Researcher: The starting design is a 78-residue minibinder against a LytR family transcriptional regulator from the Terrabacteria group, possibly just one domain of it.

Target: MRDLAAALFYDPQVKSEGASVEVRSAGARNGVAQSVADRLTERAFVVSNVTDGATGRSAVLVRNGSKRYTANALALQLGGLPVDTLPSGELSSADIVVRVGSDFRGLATDLAR

Starting design: SARKEPLTPAEERIFAVALRFLRWMLEQAKAEPDPRERARRIARTQRKYRKLREMLRGREYGPEILRLLRAFEALAAQ

Co-folded model of the target and the binder:
């Protein structure tokens, strides 16, 4: 399968939104969250922080609709993750939290085998 | 000769997210108050949808992908 994110969704709107991304390890194996952060940085996403948090399922969490294009683009590139609203009780200085749990299967380009 | 290659489970998830994303983009495009910008955003979204349809050519997919395709097309027809 071709790289769907690159073919269809790489465009200036990600840049114009200027969203900051926190990558949060939520039960992933050691090093996986950092690897995700590095791969997203290579793809021009702005990763502002890599953190550890409570165990949970992988998802892209977005604070509000102004950064939603970037959230959807991330979800697509991360192998089809759900996009949810960042809960009001969840603290982050970033616009978007990429939560990486033990259920994370890899980037879309890695899964296209 | 009519046999199509099935989407893998990973491909099913990825295409489903892409189709939900396209539907959201179409909703946003239709909500644009400026008529010229609205037309440009709708056209851009429909071009991306056509490219996605090309990627599905020759593939077999399940009822969720079919439902999402139909949902996009219904919104586009409004």
């Amino acid at each position: 399968m071709r790289d769907l994110a690159a073919a269809l969704f790489y465009d200036p709107q990600v840049k114009s939104e200027g969203a900051s991304v926190e990558v949060r390890s939520a039960g992933a194996r050691n090093g996986v969250a950092q690897s995700v952060a590095d791969r997203l940085t290579e793809r021009a996403f702005v990763v502002s922080n890599v953190t550890d948090g409570a165990t949970g399922r992988s998802a892209v969490l977005v604070r509000n609709g102004s950064k939603r294009y970037t959230a959807n683009a991330l979800a697509l590139q991360l192998g089809g993750l759900p996009v949810d609203t960042l809960p009001s009780g969840e603290l982050s200085s970033a616009d978007i939290v990429v939560r990486v749990g033990s259920d994370f299967r890899g980037l879309a380009t890695d899964l296209a085998r | 000769s009519a046999r199509k290659e099935p989407l893998t489970p990973a491909e099913e998830r990825i295409f489903a997210v892409a189709l939900r994303f396209l539907r959201w983009m179409l909703e946003q495009a239709k909500a644009e108050p400026d008529p010229r910008e609205r037309a440009r955003r709708i056209a851009r979204t429909q071009r991306k949808y056509r490219k996605l349809r090309e990627m599905l050519r020759g593939r077999e997919y399940g009822p969720e992908i079919l439902r999402l395709l139909r949902a996009f097309e219904a919104l586009a027809a409004q």

How does it sit?

Modeller: All structures and binding outcomes here are computed, with nothing measured in an assay. The binder lays two helices across a largely helical, hydrophobic patch. On its first helix, Ile14 and Phe15 meet the target's Met1 and Leu4, Val17 lies against the target's Ala75, Leu76 and Gly80, and Phe21, Trp24 and Met25 gather around the target's Tyr69. On its second, Lys48 forms a salt bridge with the target's Asp11, while Leu52 and Met55 cover the target's Leu8 and Leu4.

Researcher: Taking the start as the running best, what does p.Phe21Leu + p.Trp24Asp do?

Modeller: The mutant is a much poorer predicted binder, with no reliable placement on the target. Phe21 had rested against the target's Phe9, Tyr69 and Asn72, and Trp24 against its Arg68 and Tyr69. Removing both aromatic side chains probably strips away important packing surface.

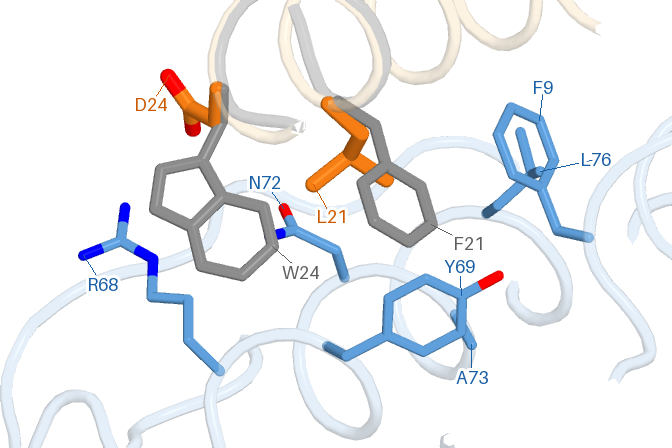
p.Phe21Leu + p.Trp24Asp overlaid on the earlier pose, with old side chains gray, new ones orange and target residues, including Phe9, Arg68 and Tyr69, blue. Here and below, any dashes link polar atoms that lie close in one sampled model; some don't hold up in repeat predictions, and the text doesn't count them.

Researcher: What about p.Trp24Ser + p.Met55Phe?

Modeller: That gives a poorer predicted binder. Ser24 still touches the target's Arg68 but loses its Tyr69, while Phe55 adds the target's Asp3 to the Leu4 contact. The binder shifts, and Ile14 leaves the target's Leu4 and Ala108. Either swap could be responsible.

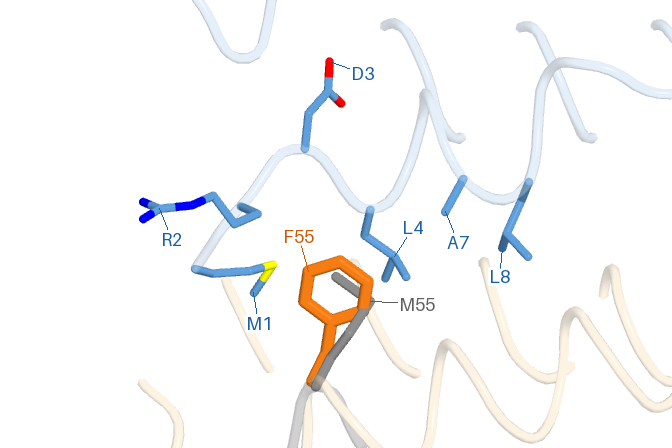
p.Met55Phe near the target's Asp3 and Leu4.

Researcher: And p.Lys51Trp + p.Met55Phe?

Modeller: This is also a poorer predicted binder. Position 51 moves from the target's Leu8 to its Ala7, and Phe55 again meets its Asp3 and Leu4. Ile14 and Ala18 lose the target's Leu4, so the added bulk may hold the first helix away.

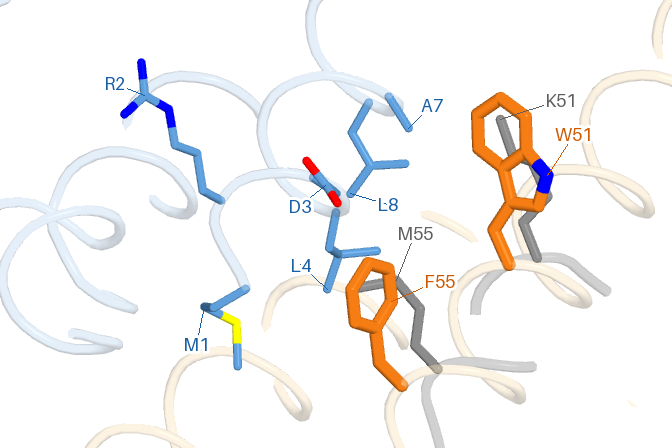
p.Lys51Trp + p.Met55Phe near the target's Leu4, Ala7 and Leu8.

Researcher: How does p.Ala10Asn + p.Phe15Tyr fare?

Modeller: It is a better predicted binder and becomes the running best, so both swaps carry forward. Ala10 only grazed the target's Leu111, whereas the longer Asn10 settles against it. Tyr15 keeps the target's Leu4 but gives up its Met1, and Arg13 now leans on the target's Arg105. Polar groups may suit this edge of the site, though neither swap can be credited alone.

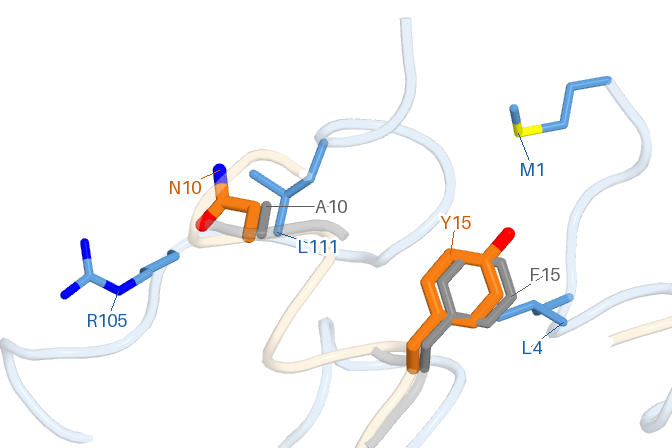
p.Ala10Asn + p.Phe15Tyr with the target's Met1, Leu4, Arg105 and Leu111.

Researcher: On that background, what happens with p.Phe21Leu alone?

Modeller: The result is a far poorer predicted binder, without a dependable pose. In the running best, Phe21 fits among the target's Leu8, Tyr69, Asn72 and Ala73. Leucine is hydrophobic too, which suggests that the ring's flat shape and reach matter.

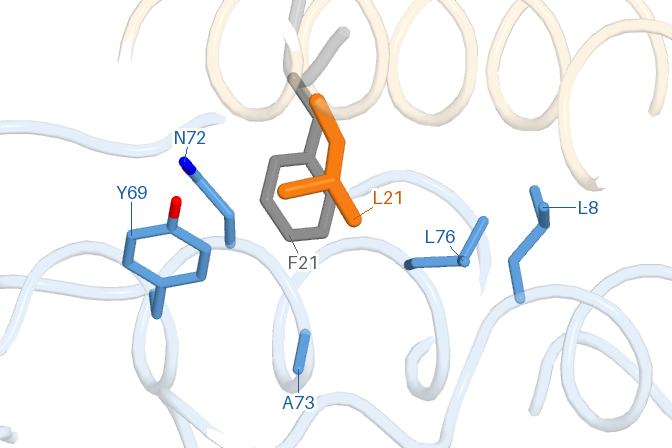
p.Phe21Leu among the target's Leu8, Tyr69, Asn72 and Ala73.

Researcher: What comes of p.Phe21Tyr + p.Arg41Asp?

Modeller: Predicted binding is essentially unchanged, and the running best stays. Tyr21 loses some of phenylalanine's packing but keeps the target's Asn72 and hydrogen-bonds to the backbone of its Tyr69, perhaps an even trade. Arg41 had no stable contact, and Asp41 only brushes the target's Gln13.

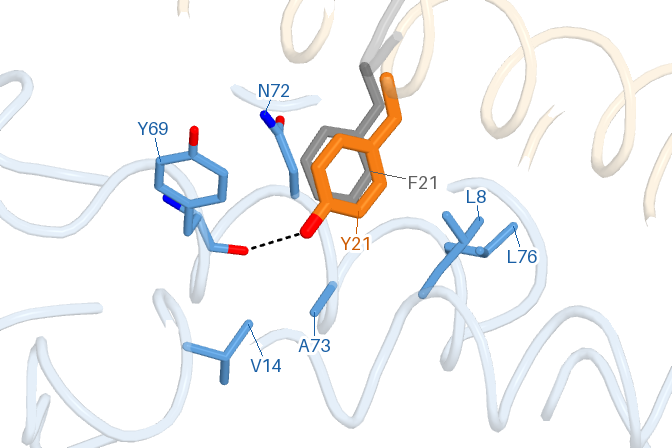
p.Phe21Tyr beside the target's Tyr69 and Asn72.

Researcher: And p.Ile14Val?

Modeller: It makes a poorer predicted binder. Ile14 spans the target's Gly79 and Ala108, while Val14 touches its Gly79 and Leu4. One carbon shorter, valine apparently cannot reach as far into the site.

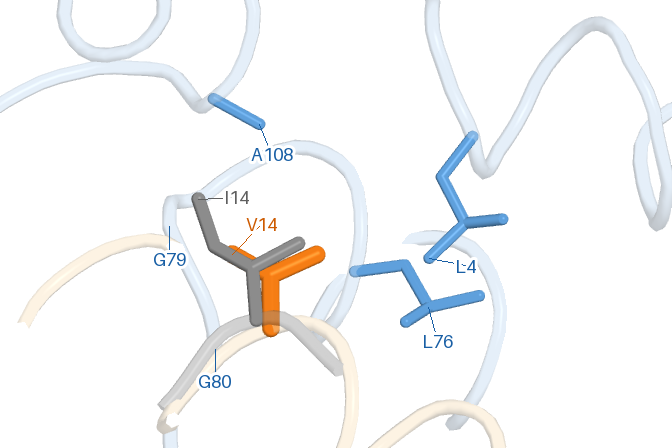
p.Ile14Val with the target's Leu4, Gly79 and Ala108.

Researcher: What about p.Ile14Leu + p.Phe21Pro?

Modeller: This mutant is a much poorer predicted binder, and its position on the target is uncertain. Proline removes the ring that met the target's Tyr69 and probably distorts the helix, since it lacks a backbone amide hydrogen. That masks how Leu14 would suit the target's Gly79 and Ala108.

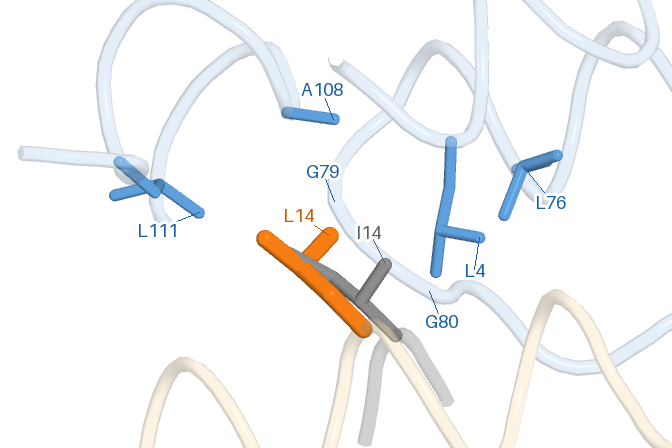
p.Ile14Leu overlaid on the earlier pose, near the target's Gly79 and Ala108.

Researcher: How does p.Phe21His compare?

Modeller: Histidine yields a poorer predicted binder. It keeps the target's Leu8 and Asn72, adding a hydrogen bond to the latter, but loses the target's Tyr69 and Ala73. A smaller, polar ring seems to fill the pocket only partly, and a new salt bridge from Arg44 to the target's Asp11 does not make up for it.

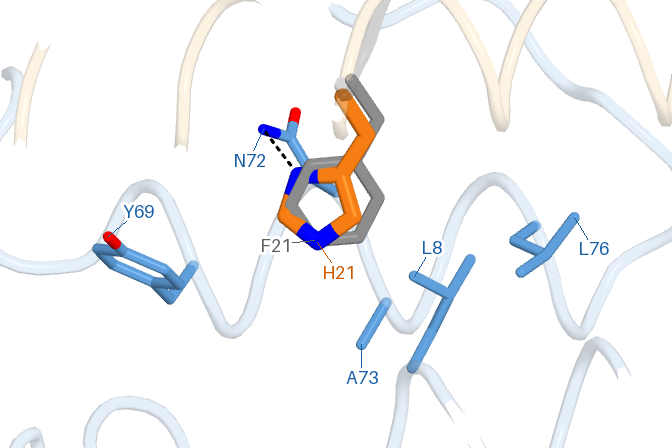
p.Phe21His among the target's Leu8, Tyr69, Asn72 and Ala73.

Researcher: And p.Tyr15Ile + p.Lys51Glu?

Modeller: Together they give a poorer predicted binder. Ile15 touches the target's Met1 instead of the Leu4 that tyrosine covered. Glu51 meets the target's Leu8, where lysine had no lasting contact in the running best. Losing the ring or reversing the charge could each be costly.

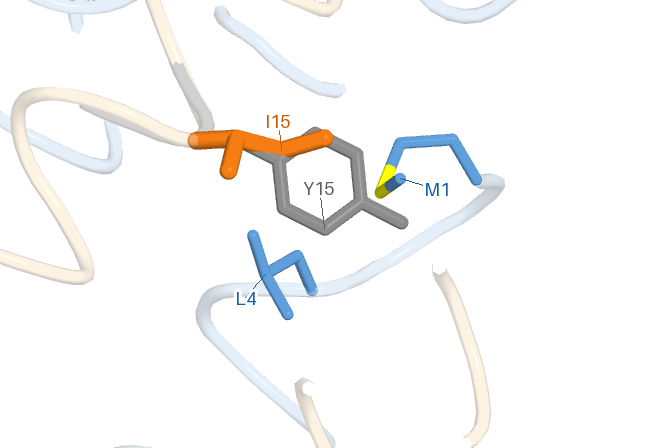
p.Tyr15Ile near the target's Met1 and Leu4.

Researcher: What does p.Val17Leu + p.Met55Trp do?

Modeller: It is a far poorer predicted binder. Leu17 retains valine's contacts with the target's Ala75, Leu76 and Gly80. Trp55 spreads over the target's Leu4, Ala7 and Leu8, where methionine touched its Arg2 and Leu4. The contacts do not explain so large a drop, though both swaps add bulk and might crowd the interface.

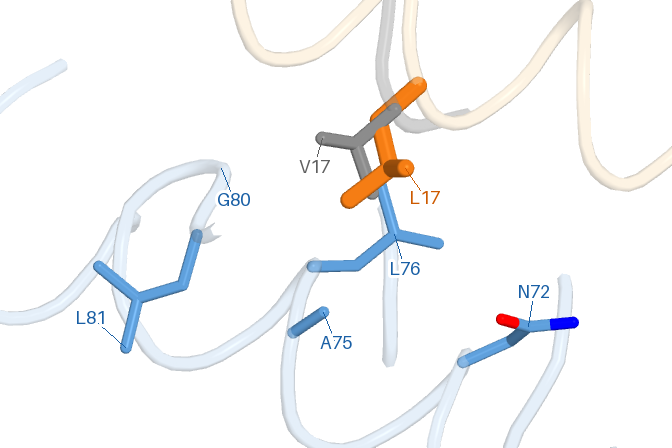
p.Val17Leu against the target's Ala75, Leu76 and Gly80.

Researcher: What about p.Phe21Met + p.Met55Leu?

Modeller: Again the mutant is a much poorer predicted binder. Met21 keeps the target's Leu8 and Asn72 but not its Tyr69 or Ala73, and Leu55 trades the target's Arg2 for its Asp3. A flexible chain may substitute badly for the ring, although Leu55 could contribute.

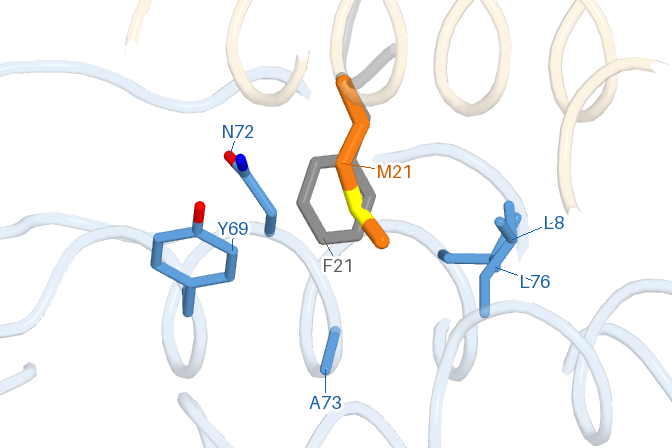
p.Phe21Met among the target's Leu8, Tyr69, Asn72 and Ala73.

Researcher: And p.Asn10Leu + p.Arg44Gln?

Modeller: That pair makes a far poorer predicted binder. Leu10 contacts the target's Leu111 as asparagine did, and Gln44, like arginine, hardly reaches the target's Asp11. These contacts leave the result unexplained, though Arg13 loses the target's Arg105 and Phe21 loses its Ala73.

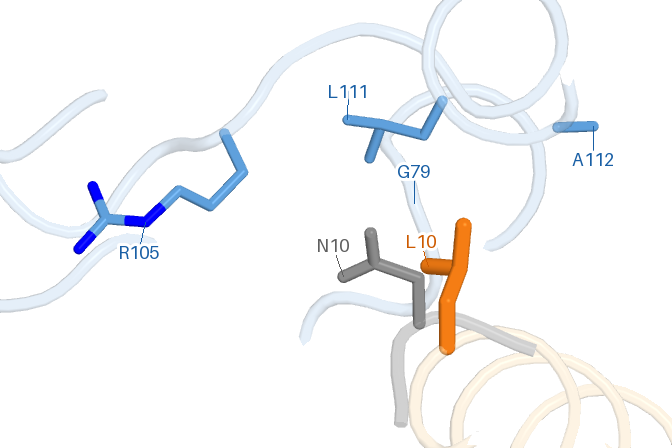
p.Asn10Leu near the target's Arg105 and Leu111.

Researcher: How does p.Arg13Phe + p.Arg41His fare?

Modeller: A much poorer predicted binder results. Phe13 removes a like-charge pairing with the target's Arg105 and lies against its Gly79 and Leu111, while His41 only skims the target's Gln13. The binder moves, and Ile14 loses the target's Gly79 and Ala108, possibly because the new ring competes for that space.

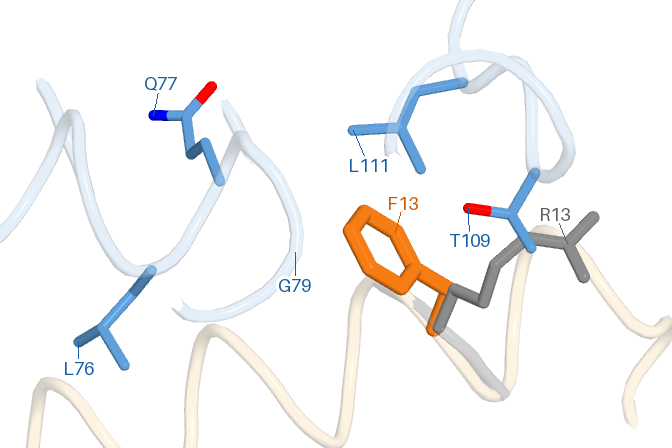
p.Arg13Phe near the target's Gly79 and Leu111, with the old binder overlaid on the new pose.

Researcher: What happens with p.Ala18Gln + p.Phe21Met?

Modeller: It is a far poorer predicted binder, and no convincing pose emerges. Ala18 lightly touched the target's Leu4 and Leu76, a hydrophobic setting that may not suit a long polar side chain. The ring against the target's Tyr69 is gone too, so the effects cannot be separated.

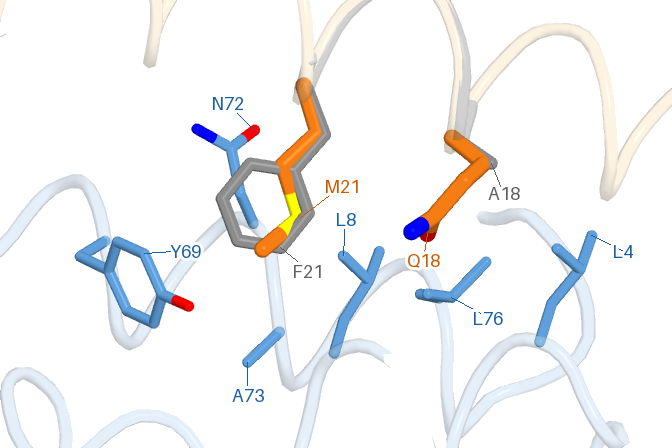
p.Ala18Gln + p.Phe21Met overlaid on the earlier pose, near the target's Leu4, Tyr69 and Leu76.

Researcher: And p.Phe21Leu + p.Arg59Leu?

Modeller: This too is a much poorer predicted binder with no settled placement. Arg59 sits in a loop without steady target contact, and Leu21 alone already had this effect, so the missing ring is probably explanation enough.

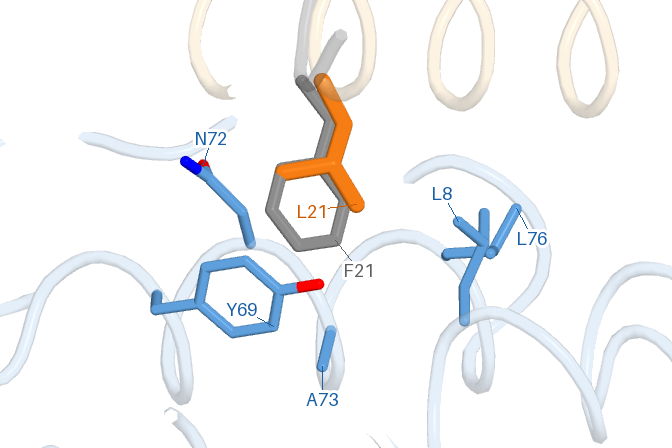
p.Phe21Leu near the target's Tyr69, Asn72 and Ala73.

Researcher: What about p.Val17Ser?

Modeller: The mutant is a far better predicted binder, and Ser17 carries forward into the new running best. Serine keeps the target's Leu76 and Gly80, drops its Ala75 and shows no new hydrogen bond, so the contacts alone do not account for the gain. A smaller side chain may let the helix sit more comfortably against the target's glycine, and serine also lacks valine's branching.

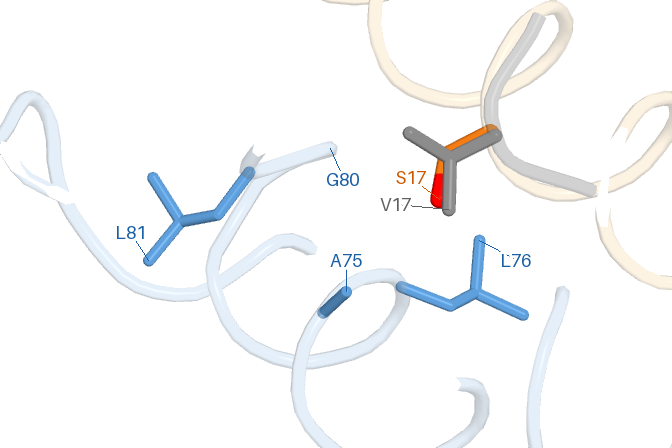
p.Val17Ser beside the target's Ala75, Leu76 and Gly80.

Researcher: And p.Arg13Thr + p.Phe21Gln?

Modeller: Against that running best, it is a much poorer predicted binder. Thr13 loses the target's Arg105 and finds no stable partner. Gln21 leaves the pocket formed by the target's Phe9, Tyr69, Asn72 and Ala73, merely grazing its Leu76, Gln77 and Leu111. The binder shifts, with Ala18 and Leu22 leaving the target's Phe9, as might follow from losing an anchor.

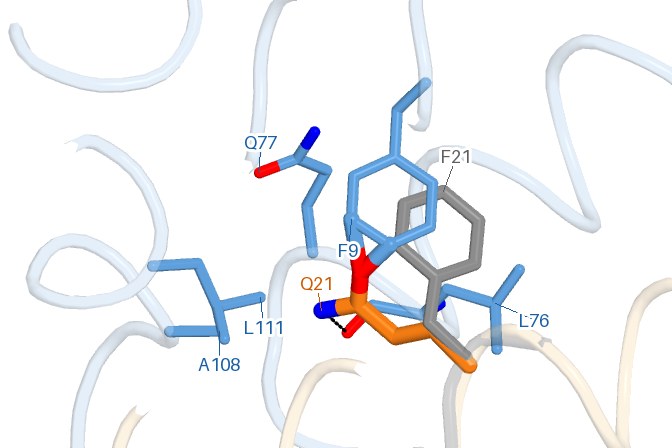
p.Phe21Gln with the target's Phe9, Leu76, Gln77 and Leu111, and the old binder overlaid on the new pose.

Researcher: Which design is best overall?

Modeller: The one carrying p.Ala10Asn + p.Phe15Tyr + p.Val17Ser. It is a far better predicted binder than the start, with a confidently modelled interface.

Final design: SARKEPLTPNEERIYASALRFLRWMLEQAKAEPDPRERARRIARTQRKYRKLREMLRGREYGPEILRLLRAFEALAAQ

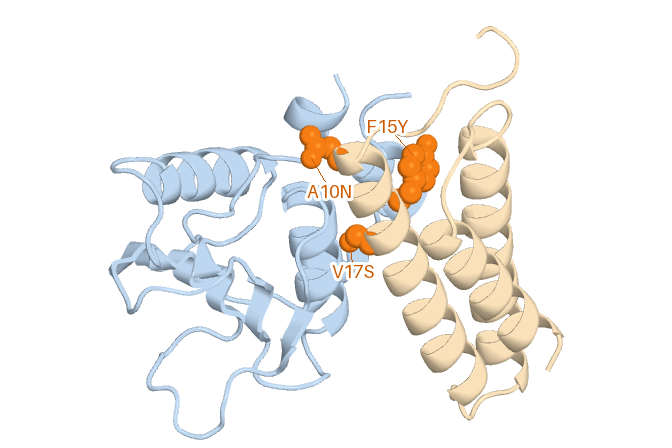
The final complex, with the target pale blue, the binder pale orange and side chains that differ from the start as orange spheres.

Researcher: So what does this target want from a binder?

Modeller: The predictions favor a six-membered aromatic ring at binder position 21, beside the target's Tyr69 and Asn72. Phenylalanine serves, and tyrosine appears tolerated. They also favor small serine at 17 against the target's Leu76 and Gly80, isoleucine over valine at 14 to reach its Ala108, and Asn10 with Tyr15 as a pair.

Leu22, Trp24 and Met25 cover the target's Phe9 and Tyr69, while Lys48 hydrogen-bonds to the backbone of its Leu8, and Leu52 and Met55 pack over its Leu8 and Leu4. None of these was changed alone, so keeping them is the cautious choice.

The clearest thing to avoid is a non-aromatic residue at 21. Extra bulk at 17, 18 or 55 and replacing Arg13, despite its like-charged neighbour on the target, also look unfavorable, though that evidence comes only from paired swaps.